Q: The target is a cell wall hydrolase: MDMQSLELDVACYATAVYHEVNTRSLEEKVGVINVIRNRLHSGLWGYSVCSVVYANNQFAVQDQSHSPVNEKAYLETKLLVIDTIVHNKYANPVANALYFHDDSIPPKKVWFGKRKKTHIGRMVFY

The starting minibinder is: SELTPEEQKEYLSRILASIKPLMGELGEMMAEFAKEAPKMSPEKRAKEAKELAEGISEFAQLLENVAKGVKTPDKAALEQILSAPRQVLALL

The two are predicted to dock like this:
């Protein structure tokens, strides 16, 4: 893996995490990072991190031109991504989960049979 | 950049390997519903059937996302991989 590919991967992960879960706990953010990685390994959303993140509006990555105002938070998100995927600093808290939603959305009782749900803070991963 | 032919083959194999367990999970949901439905009240049966139908619809959407979003020059191989799960959905 060359440095340009890694930099692009980190940026796409960070974009997704920043827009989906910027205000969430560390463990919730690591959970989303691992959902993206699980999706990448499945091939079902493409063969690159950026294809996973931008596939079919799966993540809230529609840029609000004012959201990047918090450049410090975005940089901190990139550092977290590096710690998670390059340094393997954190265990995967969501196993093979491919989906998540927060507790403001009624939970789906059934998807792909009896998949186990992992609750972290206000998020459900499955 | 472009995948090599060997990388394309590995990628399509990964798609197939990922779809198979999801088809199995959907099959288990259907089998359990069929087993338990006669024991349910009409109201509970209707609710469970609706949830099963939503799961089937989500699986169908996933297959469409793969068909639209996966970039491969070997479209015929991708369609072949998708044909079996689509046939299962058509029977439901």
């Amino acid at each position: 893996m060359d440095m340009q590919s890694l930099e692009l991967d980190v940026a796409c992960y960070a974009t997704a995490v920043y827009h989906e879960v910027n205000t969430r706990s560390l463990e919730e953010k690591v959970g989303v990072i691992n959902v993206i990685r699980n999706r990448l390994h499945s091939g079902l959303w493409g063969y690159s991190v950026c294809s996973v993140v931008y596939a079919n509006n799966q993540f809230a990555v529609q840029d609000q031109s004012h959201s990047p105002v918090n450049e410090k938070a975005y940089l901190e998100t990139k550092l977290l991504v590096i710690d998670t995927i390059v340094h393997n600093k954190y265990a995967n808290p969501v196993a093979n989960a491919l989906y998540f939603h927060d507790d403001s959305i009624p939970p789906k009782k059934v998807w792909f049979g009896k998949r186990k749900k992992t609750h972290i803070g206000r998020m459900v991963f499955y | 950049s472009e995948l090599t032919p060997e990388e394309q083959k590995e990628y399509l194999s990964r798609i197939l390997a990922s779809i198979k367990p999801l088809m199995g999970e959907l099959g288990e949901m259907m089998a359990e519903f069929a087993k338990e439905a006669p024991k349910m009240s009409p109201e509970k049966r209707a609710k469970e059937a609706k949830e099963l139908a939503e799961g089937i619809s989500e699986f169908a959407q996933l297959l469409e996302n793969v068909a639209k979003g996966v970039k491969t020059p070997d479209k015929a191989a991708l369609e072949q991989i998708l044909s079996a799960p689509r046939q299962v959905l058509a029977l439901l």

A: None of these binders has been made or tested, so every structure and binding effect is a prediction.

Q: Binder E58, in helix 2, rests against target W111, and loop residue V70 grazes target G43. Give me a call on E58A with V70L: keep, cut, or indifferent?

A: Cut; predicted binding is far worse. The binder cannot be placed reliably on the target, so there are no new contacts to interpret, and neither substitution can be blamed alone.

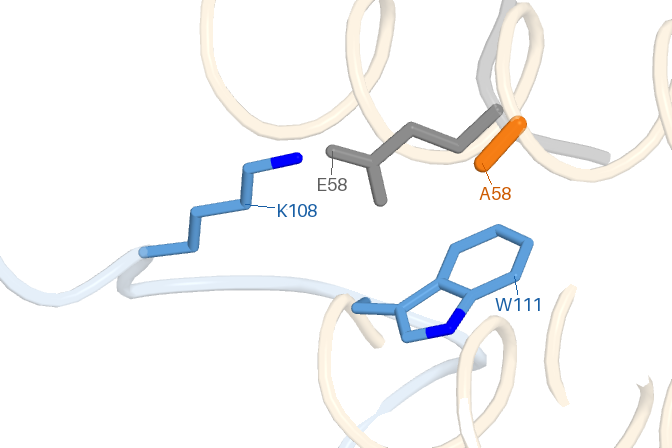
E58A is overlaid on the earlier pose near target K108 and W111, with the old side chain gray, the new one orange and target residues blue. In every panel, a dashed line is a polar contact in that particular model; only those that persist from model to model count as bonds in the text.

Q: Binder S13, in helix 1, has no stable contact with the target. Judge S13K: does binding drop?

A: No, it is predicted to hold steady, and the baseline stays. Lysine finds no partner either, which probably explains why the added charge matters so little.

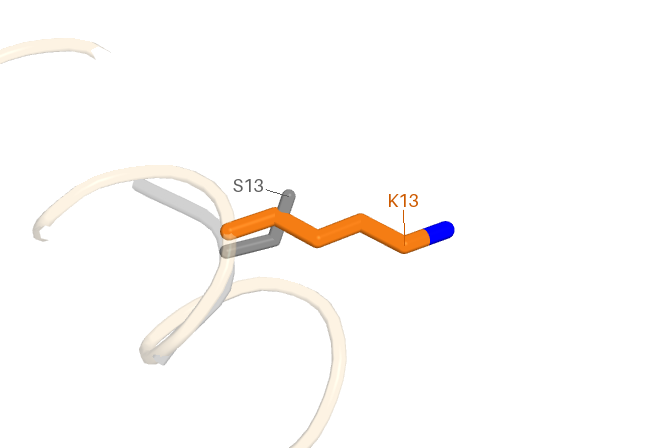
S13K is shown, with no target residue close enough to draw.

Q: Back to binder E58, which lies against target W111. Is E58F a gain-of-affinity substitution?

A: No, predicted affinity is about the same, so it is not adopted. The ring meets target Y99, W111 and F112, while binder E51 loses target V110. The extra aromatic packing may merely offset that loss.

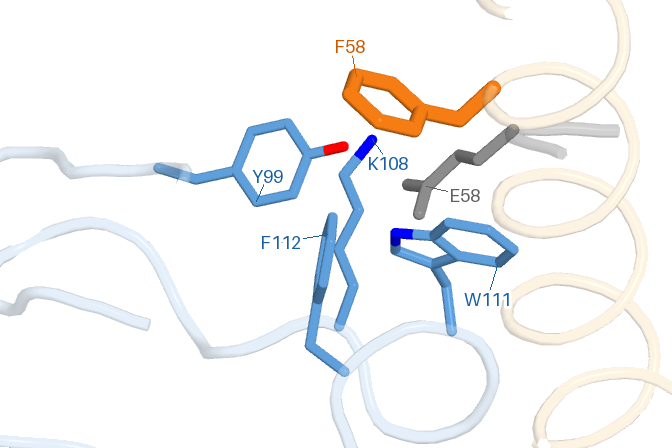
E58F appears with target Y99, K108, W111 and F112.

Q: Binder L3, in the opening loop, leans on target Y47. How does L3V alter the interaction?

A: The modelled interaction is diminished, so leucine stays. Valine, probably too short, loses Y47, and the binder shifts. Its S1 and Y11 lose hydrogen bonds to target Y47 and G43, respectively. Binder A77 and I81 now reach Y47, and E51 forms a salt bridge with target K109, apparently without compensating.

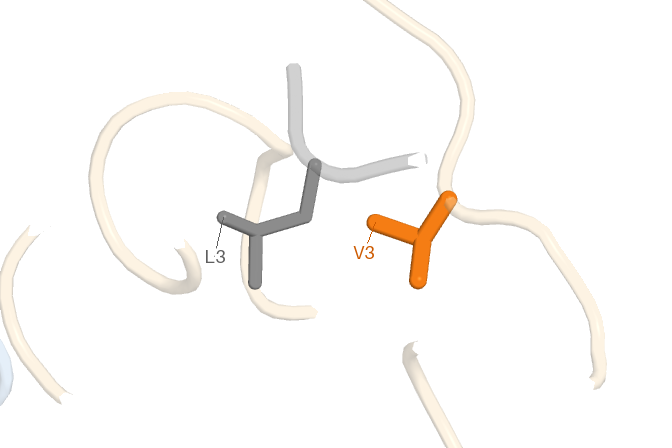
L3V is shown with the old binder overlaid on the new pose and no target residue near enough to draw.

Q: Binder I15 touches target G43, F59 meets target W111, and L62 sits against target L44 and W45. Keep, cut, or indifferent on I15V, F59L and L62W together?

A: Cut; computed binding worsens sharply, and no dependable pose emerges. Shrinking two interface side chains while enlarging another may spoil the hydrophobic fit, though their effects cannot be separated.

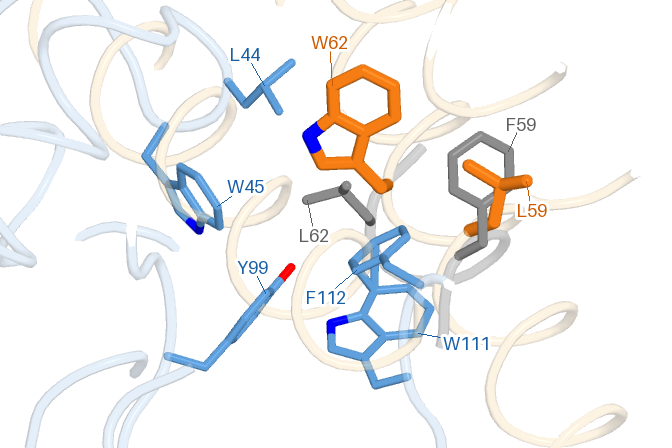
L62W and F59L are overlaid on the earlier pose beside target L44, W45, Y99, W111 and F112.

Q: Binder L22, in helix 1, brushes target L44 and R115, and V66, in helix 2, rests on that same leucine. Does binding drop with L22K and V66M?

A: Yes, predicted binding drops steeply, with no trustworthy placement, so the baseline stands. Lysine may be unwelcome between a leucine and a positive arginine, or the longer methionine may fit poorly.

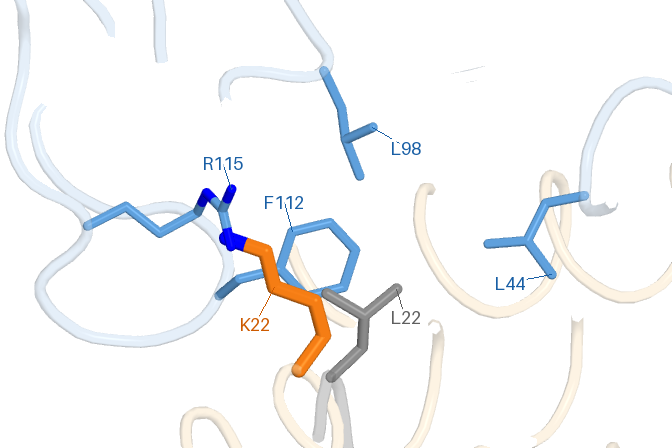
L22K is overlaid on the earlier pose near target L44, L98, F112 and R115.

Q: Binder L22 skims target L44 and R115, N65 hydrogen-bonds to target N56, and loop residue P73 has no regular partner. Do L22W, N65L and P73K together gain affinity?

A: No, they greatly reduce predicted affinity and are discarded. The bound arrangement is uncertain. Leucine cannot make asparagine's side-chain hydrogen bond, and tryptophan may be too bulky, but neither explanation is isolated.

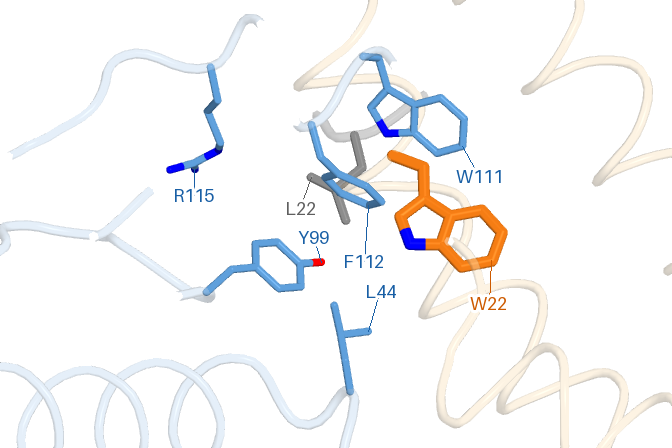
L22W appears with target L44, Y99, W111, F112 and R115.

Q: Binder K71, in a loop, only just reaches target Y47. State how K71E alters the interaction.

A: It is predicted to weaken, so lysine stays. Glutamate makes no lasting contact, and the binder moves, bringing A77 to target Y47 and A84 to target H41. Binder S1 and L3 let go of Y47, and Y11 loses its hydrogen bond to target G43. These losses resemble those with L3V and may explain the decline.

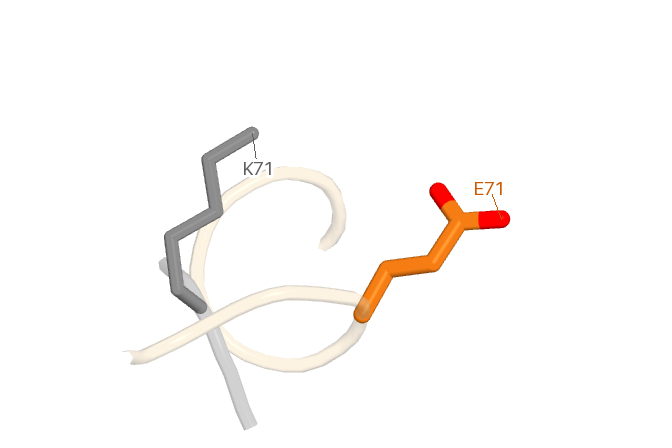
K71E is shown with the old binder overlaid on the new pose and no target residue within drawing range.

Q: The binder's K47, in helix 2, has no consistent target contact. What is your call on K47Y?

A: Indifferent; predicted binding is flat, and the baseline is unchanged. The new tyrosine finds no steady partner either, and binder E51 loses target V110 at little apparent cost.

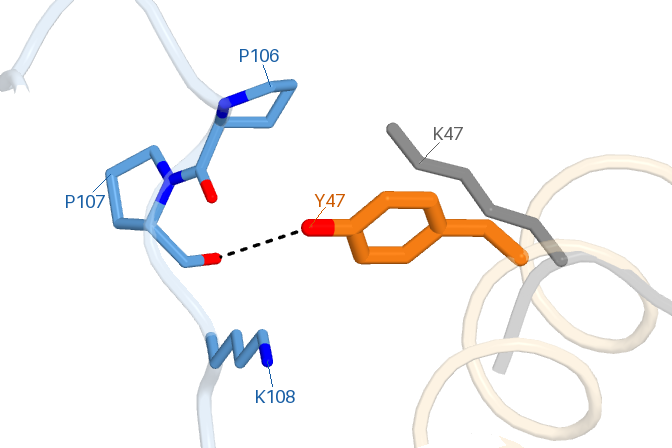
Binder K47Y appears near target P106, P107 and K108, with the old binder overlaid on the new pose.

Q: Binder Y11, in helix 1, hydrogen-bonds to the backbone of target G43 and lies across G43, G46 and Y47. Binder E58 touches target W111. Judge Y11H with E58A: does binding drop?

A: No, computed binding holds steady, and the pair is not adopted. Histidine reproduces tyrosine's contacts and alanine still meets W111, which likely explains the tie, although binder M29 and E51 both lose target V110.

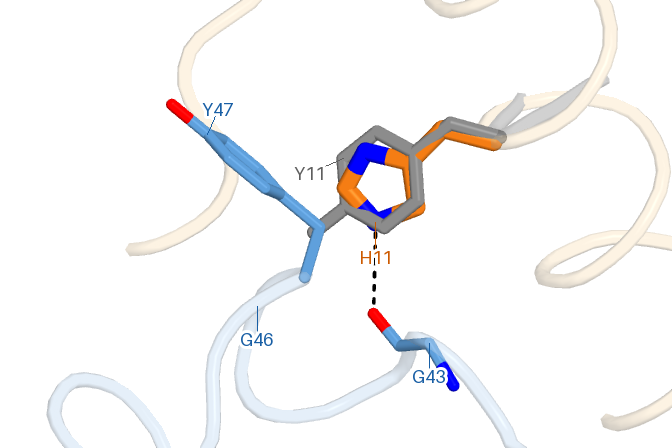
Y11H appears with target G43, G46 and Y47.

Q: Binder Y11 has those same contacts, and M29, further along helix 1, sits against target V110 and W111. Is Y11H with M29Y a gain in affinity?

A: Yes, predicted affinity improves, and this becomes the baseline. H11 preserves the G43 hydrogen bond and its packing, while Y29 lies along target F112, G113 and K114. Binder E7, E10 and R14 gather on target Y47 as S1 loses its bond there. The broad ring at 29 plausibly helps, though neither substitution appears alone.

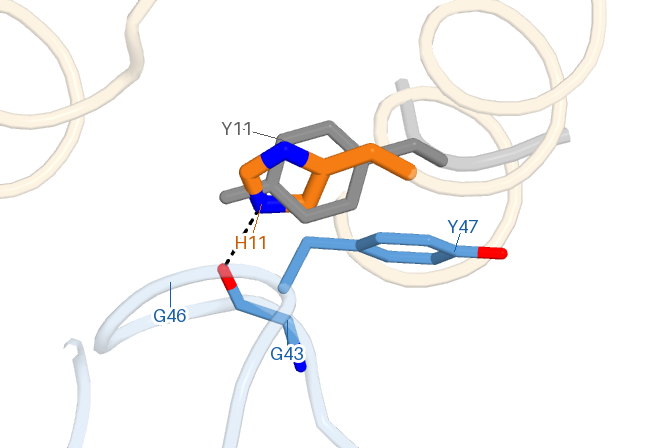
Y11H is shown beside target G43, G46 and Y47.

Q: Binder H11 now holds target G43, G46 and Y47, and Y29 covers target F112 through K114. How do H11R and Y29A alter the interaction?

A: The predicted interaction is diminished, so both rings stay. Arginine retains only Y47, and alanine scarcely reaches target W111. Binder L3, E7 and E10 leave Y47, although contacts form elsewhere with target S42, L98 and R115. Losing the hydrogen bond, the ring packing or both probably accounts for it.

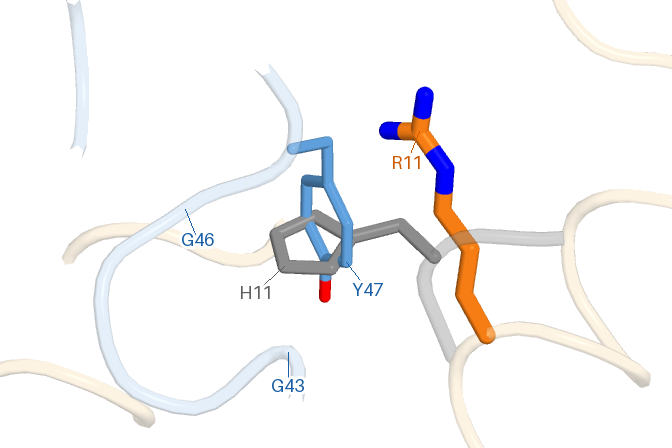
H11R appears with target G43, G46 and Y47.

Q: Binder L89, in helix 3, makes no sustained target contact. Keep, cut, or indifferent on L89Q?

A: Keep; modelled binding improves, and L89Q joins the baseline. Glutamine does not engage the target either. Binder R14 picks up target H41, but the contacts do not really explain the gain.

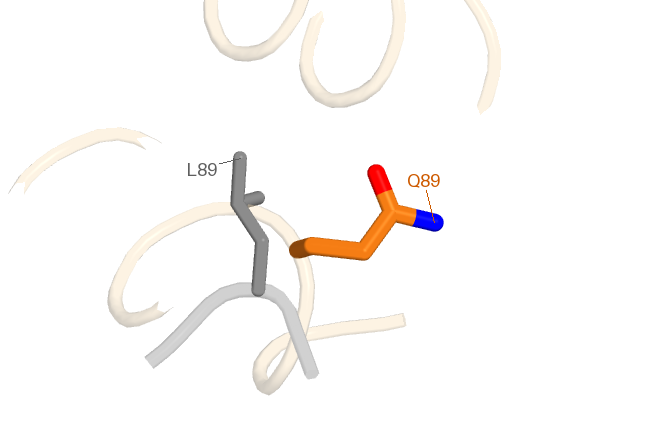
L89Q is shown, with no target residue near enough to include.

Q: Binder P21, in helix 1, and L52, in helix 2, lack steady target partners, while E58 now rests on target K109. Does binding drop with P21V, L52F and E58A?

A: No, predicted binding climbs, and all three enter the baseline. V21 stays out of contact, F52 brushes target W111, and A58 settles against target V110. Replacing proline may steady the helix, and phenylalanine may improve packing, but the credit belongs to the set.

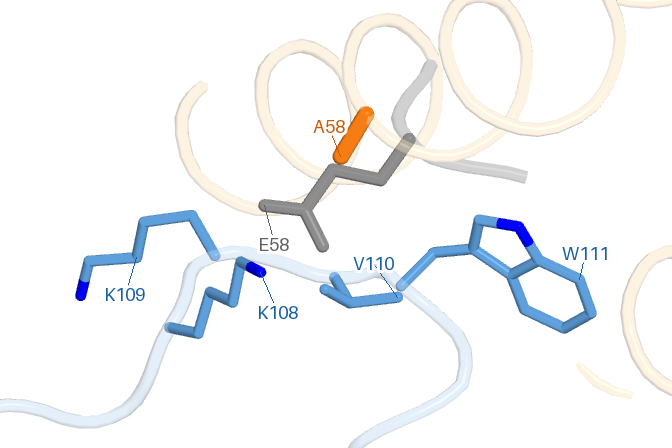
E58A appears with target K108, K109, V110 and W111.

Q: In this baseline, binder Y29 lies against target W111 and K114, and N65 against target N56. Do Y29N and N65Q raise affinity?

A: No, expected affinity is essentially unchanged, so the baseline stays. N29 only skims target W111 through K114, and Q65 just reaches N56. The contacts do not explain why this loosening costs so little, but a ring at 29 seems dispensable here.

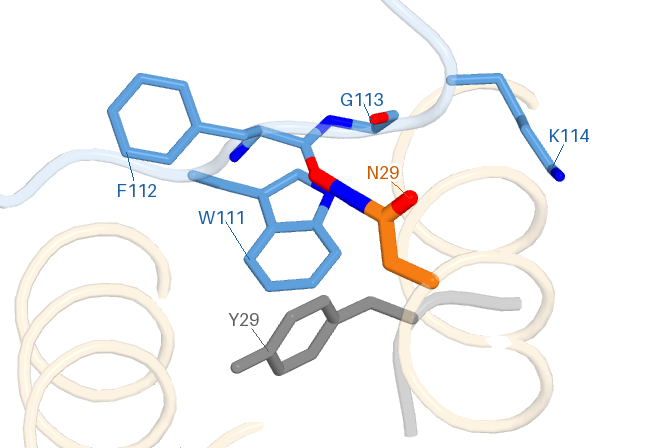
Y29N appears with target W111, F112, G113 and K114.

Q: Binder S18, in helix 1, hydrogen-bonds to the backbone of target S42 and touches S42 and L44. Binder F59 meets target W111 and F112. State how S18T with F59Y alters the interaction.

A: The computed interaction is much the same, and neither is carried forward. Both new residues keep the old contacts, presumably because threonine retains the hydroxyl and tyrosine the aromatic ring.

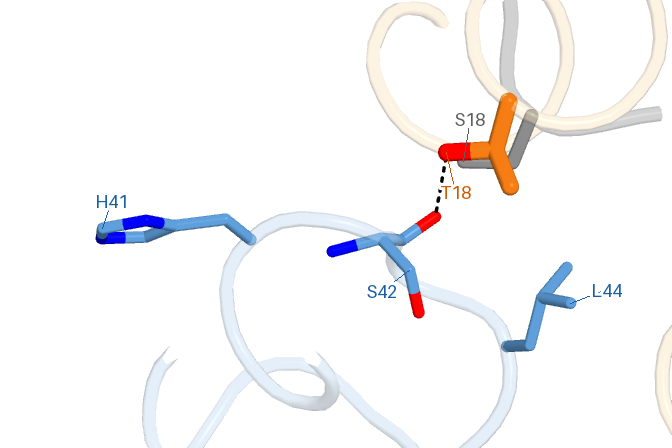
S18T appears with target H41, S42 and L44.

Q: Binder L3 rests on target Y47, E25 forms a salt bridge with target R115, and F59 lies against target W111 and F112. Give me a call on L3I, E25M and F59V.

A: Cut; predicted binding is far worse, and no credible pose results. Methionine cannot form the salt bridge, valine lacks phenylalanine's reach, and isoleucine branches differently from leucine. Any of these could contribute.

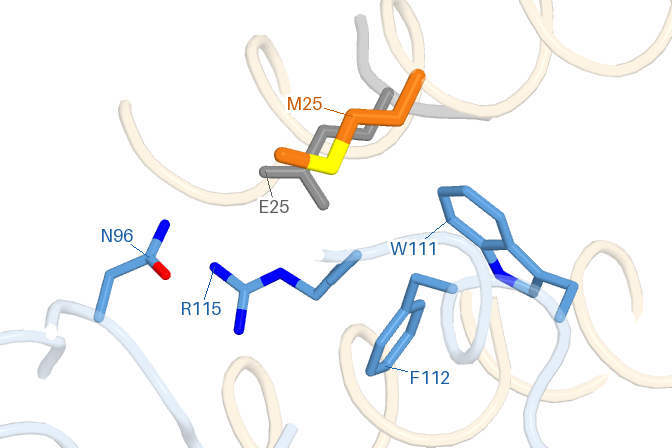
E25M is overlaid on the earlier pose near target N96, W111, F112 and R115.

Q: Binder S18 bonds to target S42, L62 spans target L44 and W45, and P85, in helix 3, has no stable target contact. Judge S18T, L62I and P85I: does binding drop?

A: Yes, modelled binding drops greatly, and the baseline stands. T18 keeps serine's contacts and I85 gains none, but I62 loses W45, and binder H11 loses its hydrogen bond to target G43. Since S18T is tolerated alongside F59Y, L62I or P85I is the likelier cause.

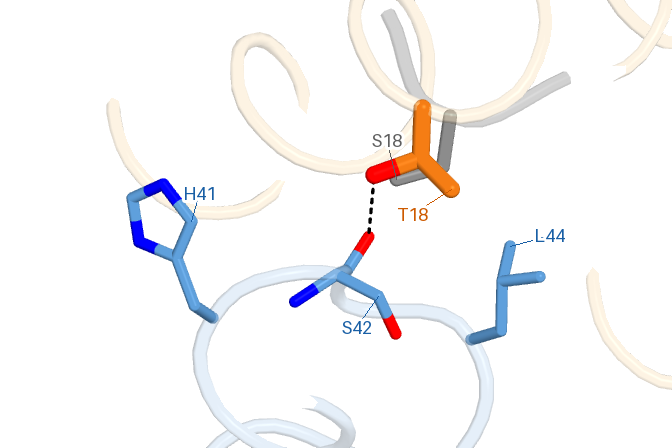
S18T is shown beside target H41, S42 and L44.

Q: Which design comes out best overall?

A: The one carrying Y11H, P21V, M29Y, L52F, E58A and L89Q. It is predicted to bind far better than the start, with a confidently modelled interface. Its sequence is: SELTPEEQKEHLSRILASIKVLMGELGEYMAEFAKEAPKMSPEKRAKEAKEFAEGISAFAQLLENVAKGVKTPDKAALEQILSAPRQVQALL

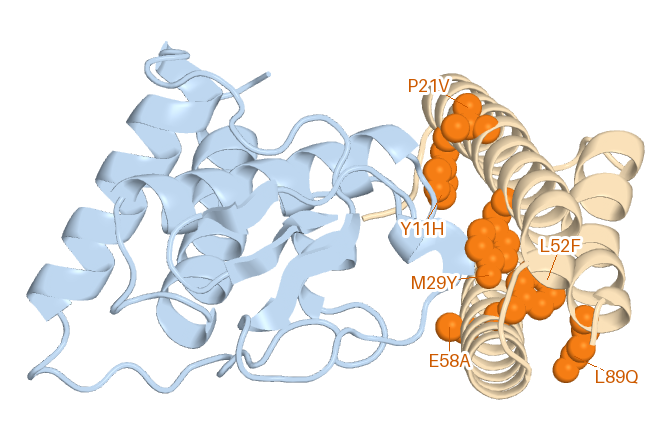
The whole final complex shows the target in pale blue, the binder in pale orange and the side chains that differ from the start as orange spheres.

Q: What does this target want from a binder?

A: The predictions favor covering two patches. The first runs from target L40 to Y47 and offers backbone for hydrogen bonds. It suits histidine or tyrosine at binder position 11, bonding to G43, and serine or threonine at 18, bonding to S42. Binder R14 adds a bond to target L40 and joins L3, E7 and E10 around target Y47. Binder I15, L62 and V66 supply nonpolar packing across target G43, L44 and W45.

The second runs from target K109 to R115. Here the favored designs have phenylalanine or tyrosine at binder position 59, against W111 and F112, and glutamate at 25, opposite R115. Binder positions 29 and 58 look more forgiving: the best design has tyrosine and alanine, but asparagine at 29 and glutamate or phenylalanine at 58 also appear workable.

The predictions argue against shortening binder L3 or reversing the charge of K71. They also disfavor designs that put lysine or tryptophan at 22, remove the ring at 59 or reshape L62, although that evidence comes only from combined substitutions.